The target was threonylcarbamoyl-AMP synthase from Bacillota.

Target sequence: MKYRHYAPKAPVTVVRGEPEKTAEYIKDRLGKNTGIICFEEFADMFPGHAVESIGRSDDKETQARRVFDALRSFDSKDVTEIFAQCPDETGIGFATANRLKKAAGFHIIDLEI

Starting binder sequence: SNANLSPAERRRAKQMRKNLRAMKAFIQELRRKGGSRGNDQAIDTVQDAYDDTKAMLEALLAQ

The predicted pose of the binder on its target:
Amino acid sequence: MKYRHYAPKAPVTVVRGEPEKTAEYIKDRLGKNTGIICFEEFADMFPGHAVESIGRSDDKETQARRVFDALRSFDSKDVTEIFAQCPDETGIGFATANRLKKAAGFHIIDLEI
Amino acid sequence: SNANLSPAERRRAKQMRKNLRAMKAFIQELRRKGGSRGNDQAIDTVQDAYDDTKAMLEALLAQ
């Protein structure tokens, strides 16, 4: 598998939970050079930061198509950390979440526990 | 086999099977549509998770 082991240079943290809550969690923890991977409906919440949208929170196909390029985009940017919203983990959303978690070395914040 | 699974483990296995079906269907659909960069990346992402989930399910059923 050509893409299984990719991780950005900057550390990634995956945030699990309801999309609105994970977006607010990330916004409350922005550093100066934080990059964000988020759902499309939250992309405007992070002015002044590098943001990559992976599509709407209910669009699992777009999420799967975009997640690798979203991760890779940060290697060309001056970021020191990346937060990623975790997709709904049913069906193919499980796969996109799995790719994000592997890229994060399983550094996960779980808002549902 | 399912005979050795707790109720929680049976729920996990059921969800794994649902995820495997969805992932397999998705890969098959994208292969029928032909190649694009985004579709190739999606197939690799989903195939990786499919392989992991199948291995986890087989281990769970073998306990």

Every structure and binding outcome described here came from computation, not from experiment.

The first candidate carried the binder mutations F26Y/D48E, and predicted binding was weaker than for the starting design, which remained the reference. On the binder's first helix, F26 had rested against the target's E61, A64 and I92, and tyrosine lost A64. On the second helix, glutamate kept the salt bridge to target K102 but traded the one to R4 for R99. The binder also lost its hold on target G91, though either mutation could have been responsible.

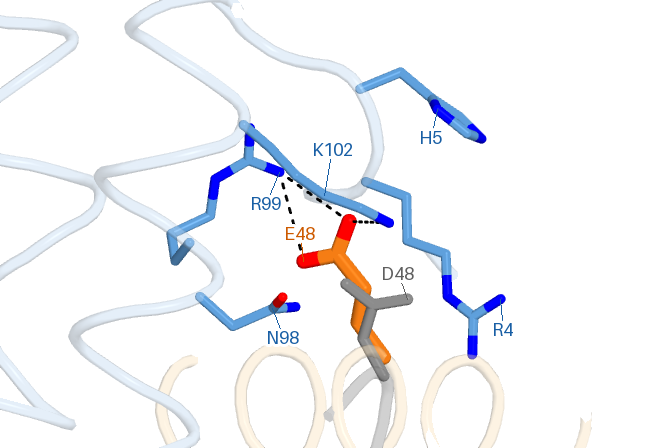
D48E beside target R4, R99 and K102, with the old side chain in gray, the new one in orange and target residues in blue. Each close-up shows one of several predicted models, with close polar atoms joined by dashes; the text goes by what most predictions agree on, which may be fewer bonds.

M23R/F26V was expected to be a much weaker binder. Arginine left target I92 for F94, while the small valine reached only I92, giving up E61 and A64. Contacts with target G91 disappeared again. Burying a charge and removing a ring may both have been costly on this largely nonpolar patch.

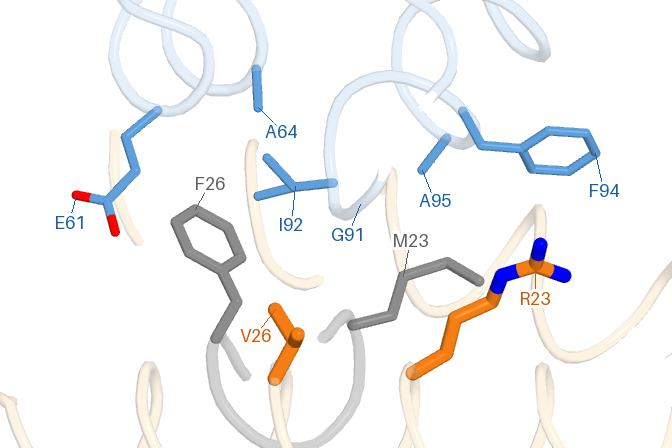
M23R/F26V near target E61, A64, I92 and F94.

With Q41E/T53L, the modelled interface improved, and this candidate became the reference. Q41 had touched target Y3 and F68 and hydrogen-bonded to D69. Glutamate kept F68 and formed a salt bridge with target R72, despite lying near the negative D69. Farther along the second helix, T53 had only grazed target F94, whereas leucine packed against the ring. Either the ion pair or the nonpolar contact could have helped.

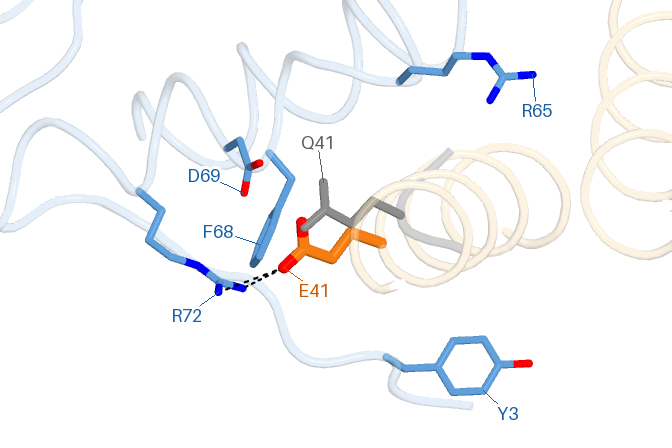
Q41E among target Y3, F68, D69 and R72.

A22I/D48N was predicted to bind more weakly than the new reference. Isoleucine lay against target G91, as alanine had. Asparagine replaced the salt bridge to target K102 with a neutral hydrogen bond. That may have cost something, but so might a branched side chain close to the target's loop.

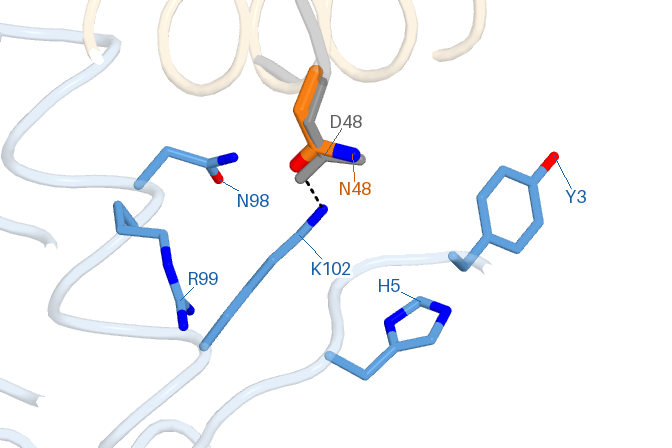
D48N near target R99 and K102.

For T45E/A49L, predicted binding was far weaker. T45 had packed against target R99, while glutamate instead met H5, F68 and K102. Leucine touched the same target residues as A49, namely F94, A95 and N98, but the binder shifted its pose. The middle of the second helix may have had too little room for the larger side chains.

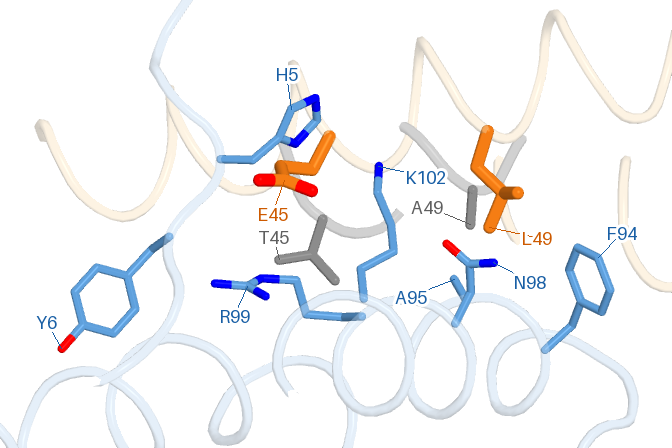
T45E/A49L with target H5, F94, A95, N98, R99 and K102.

The modelled interface deteriorated with E41L/L53F. Leucine packed against target Y3 and F68 but could not form the salt bridge with R72. Phenylalanine kept target F94 and added N98, while the binder's F26 lost target A64 and its A49 lost F94. Added nonpolar contact at the mutated sites evidently did not guarantee a better overall fit.

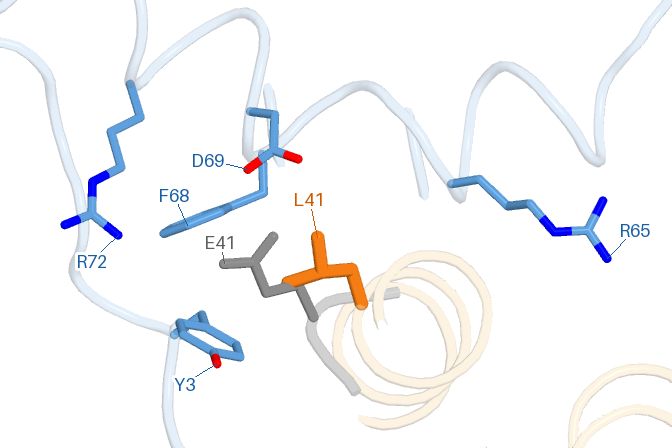
E41L beside target Y3, F68 and R72.

E41Q/D44S was predicted to be harmless but brought no gain, so the reference stayed. Glutamine gave up target R72 and F68 and recovered its hydrogen bond to D69. D44 had scarcely reached target M1 and K2, whereas serine touched Y3. The R72 salt bridge therefore seemed dispensable, at least alongside this serine.

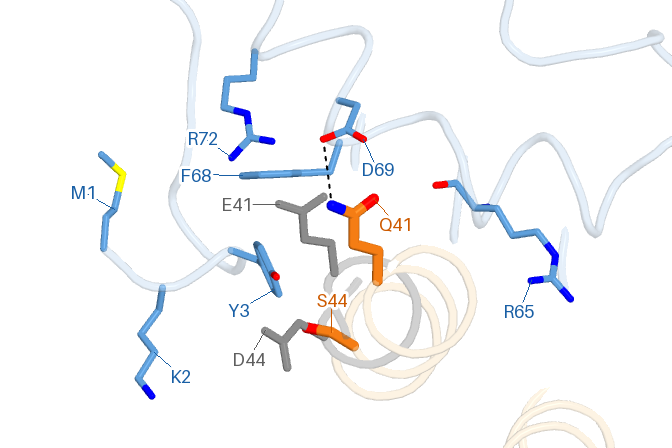
E41Q/D44S near target Y3, F68, D69 and R72.

N19T/D48H was predicted to be very harmful. On the first helix, N19 had packed against target T90 and hydrogen-bonded to the backbone of G91. The shorter threonine lost both and touched F94. Histidine lay against target R4 and K102 without a salt bridge, and the binder's E41 lost its pairing with target R72. Releasing the loop was a plausible cause, though it was not tested alone.

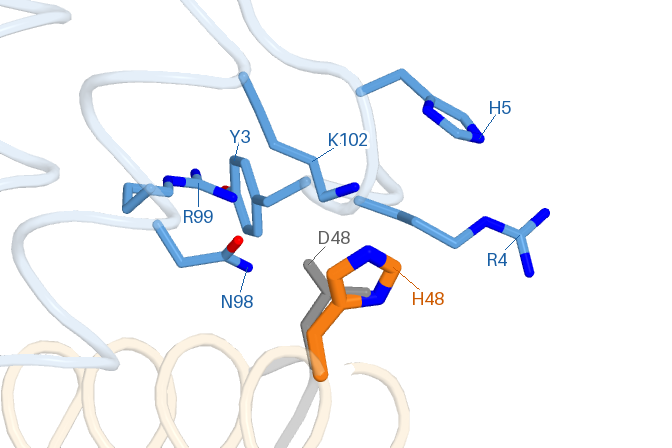
D48H beside target R4 and K102.

G38Q/A49G was predicted to bind more tightly and became the reference. G38 had hardly touched target R65, but glutamine packed against it and hydrogen-bonded to both its backbone and D69. At position 49, glycine withdrew from close contact with target F94, A95 and N98. The gain could have come from the new polar contacts, from letting the helix settle more comfortably, or from both.

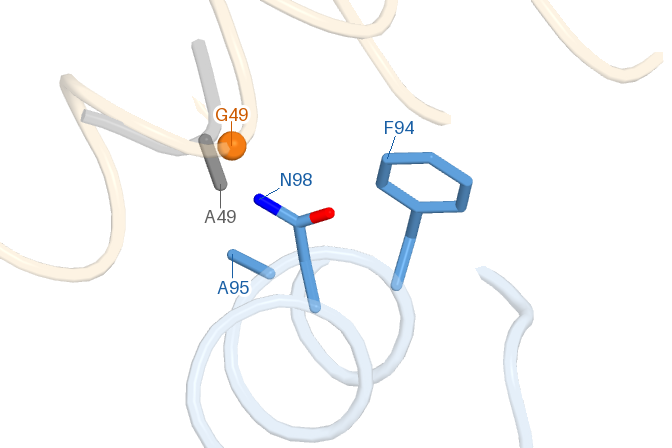
A49G facing target F94, A95 and N98.

A22L/Q38M left predicted binding about the same and was not kept. Leucine still touched target G91. Methionine preserved the packing against target R65 but lost both hydrogen bonds, and the binder's E41 no longer paired with target R72. Unless leucine compensated, those polar contacts mattered less than their appearance suggested.

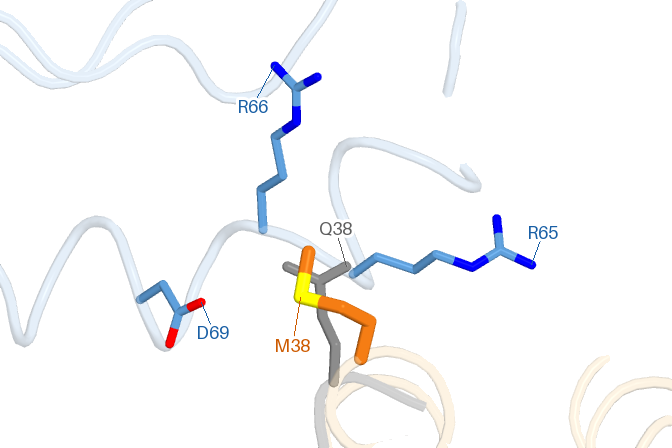
Q38M beside target R65 and D69.

With D44Y/D48Q, the modelled interface neither improved nor deteriorated, and the reference stood. In that reference, D44 and D48 formed salt bridges with target R4 and K102, respectively. Tyrosine instead lay across target Y3, R4 and F68 and hydrogen-bonded to the R4 backbone. Glutamine hydrogen-bonded to target R99 and packed against K102. These neutral contacts apparently made up for the lost ion pairs.

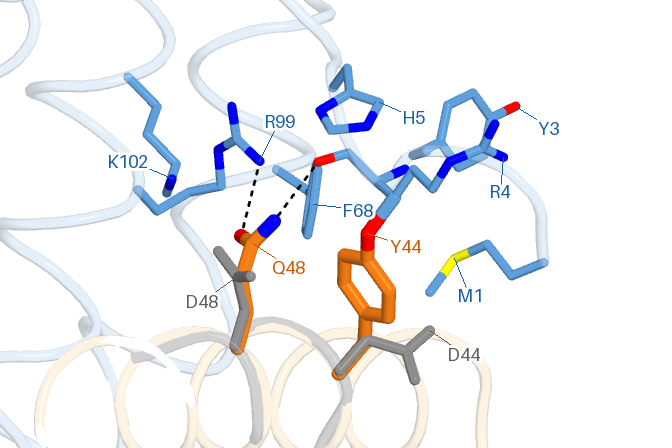
D44Y/D48Q with target Y3, R4, F68, R99 and K102.

T45H/G49Y was expected to be a far weaker binder. Histidine added target F68 to the R99 contact, and tyrosine pressed against F94, A95, N98 and R99 where glycine had made almost no contact. Meanwhile the binder's M23, D48 and D52 lost contacts with target I92, K102 and N98, respectively. The rings probably crowded the centre of the interface at their neighbours' expense.

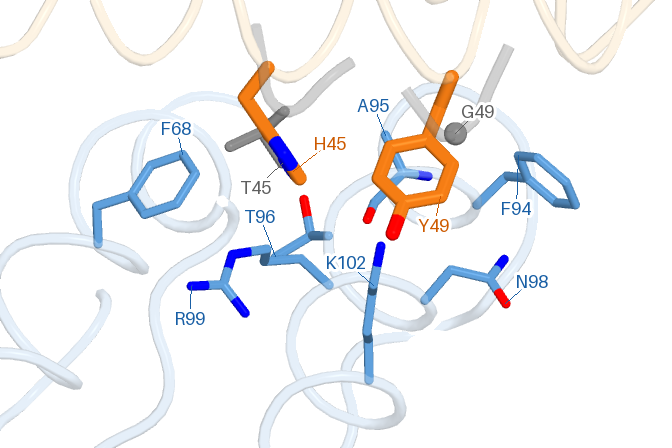
T45H/G49Y against target F68, F94, A95, N98 and R99.

Q15M/M23L made no appreciable difference to predicted binding and was set aside. Q15 had only brushed target T90, and methionine found no steady partner. Leucine at position 23 kept target I92 but lost F94, suggesting that another nonpolar side chain could serve there.

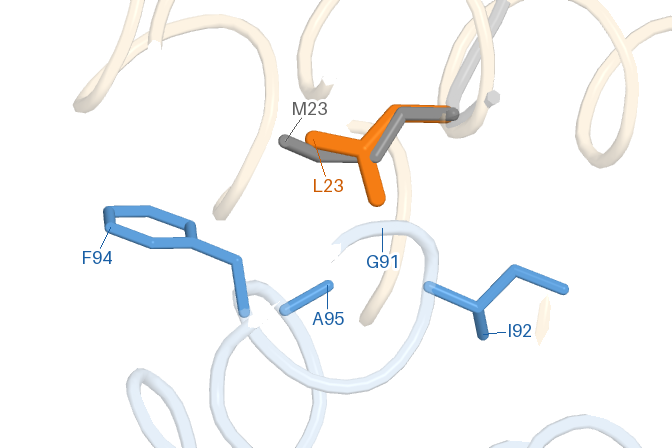
M23L near target I92 and F94.

R37Y/D48W was predicted to be harmless, without displacing the reference. R37 had formed a salt bridge with target D69 while lying near the positive R72, and tyrosine left both for Y3. Tryptophan exchanged the salt bridge to target K102 for packing against R4, R99 and K102. The long aliphatic stems of these residues can support a ring, which may explain why such bulk was tolerated.

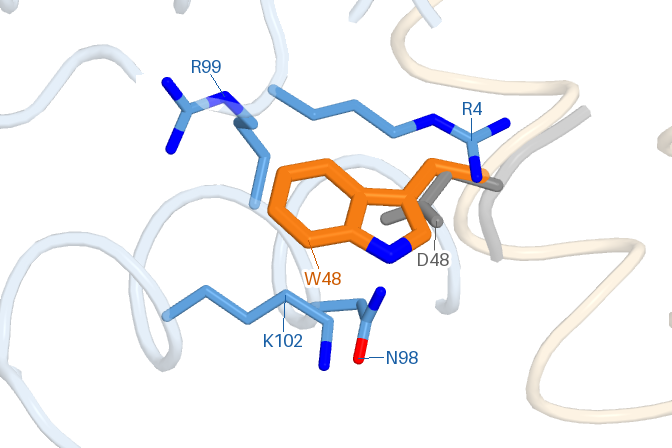
D48W among target R4, R99 and K102.

Predicted binding also held level with T45V/L53N, which was not carried forward. Valine, a nonpolar match for threonine's shape, kept target R99 and added V67, F68 and A95. Asparagine still packed against target F94, as leucine had. A gain at one site may have offset a loss at the other, or both may have been neutral.

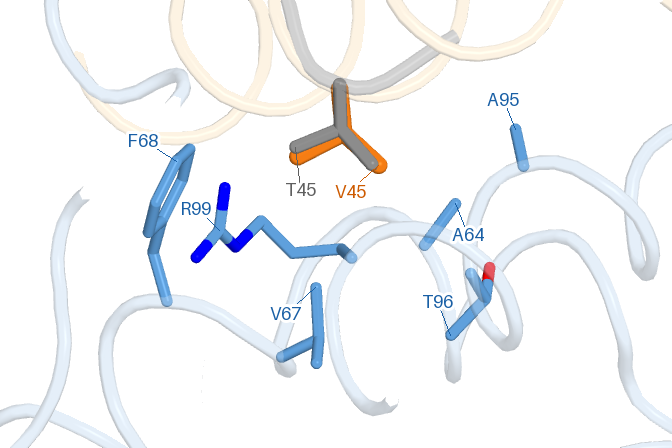
T45V beside target V67, F68, A95 and R99.

D52M/L53R was predicted to bind more weakly. D52 had hydrogen-bonded to target N98 and formed a salt bridge with K102, but methionine scarcely reached either. Arginine maintained contact with target F94, while the binder's N19 lost its packing against target T90 and G91. Removing an acid and adding a base near this positive surface may have been unfavorable.

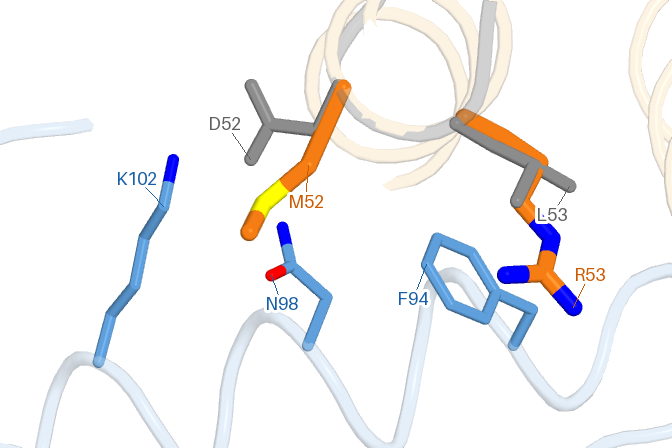
D52M/L53R near target F94, N98 and K102.

The modelled interface deteriorated sharply with A42K/T45E. A42 and T45 had sat against target R65 and R99, respectively, but the candidate could not be placed with confidence, so its contacts offered no explanation. Long, charged side chains may simply have fitted poorly where the helix lay close to the target.

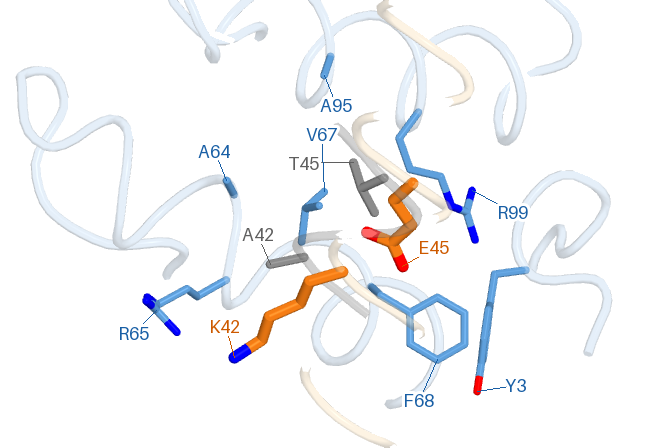
T45E/A42K with target A64, R65, F68, A95 and R99.

The best design overall carried G38Q/Q41E/A49G/T53L. It was predicted to bind more tightly than the starting design, with a confidently modelled interface.

Final binder sequence: SNANLSPAERRRAKQMRKNLRAMKAFIQELRRKGGSRQNDEAIDTVQDGYDDLKAMLEALLAQ

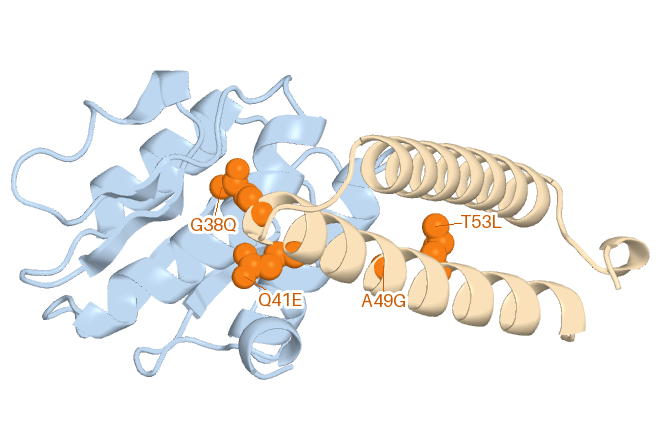
The final complex, with the target in pale blue, the binder in pale orange and the side chains that differ from the start as orange spheres.

Because mutations came in pairs, the preferences of individual positions remained inferences. The predictions favored small side chains along the centre of the binder's second helix: alanine at 42, threonine or valine at 45, and glycine or alanine at 49, facing target R65, R99 and A95. On the first helix, they favored N19 at the backbone of target G91, methionine or leucine at 23 against I92, and F26 across E61, A64 and I92.

Around this core, the best design placed Q38 at target R65 and D69, E41 at R72, D52 at N98 and K102, and L53 on F94. Positions 37, 38, 41, 44, 48 and 53 each accepted an alternative in some pairing, although replacing D52 came with weaker predicted binding. Above all, the predictions favored avoiding large or charged residues at 42, 45 and 49, and changes that loosened the first helix from the target's T90–I92 stretch.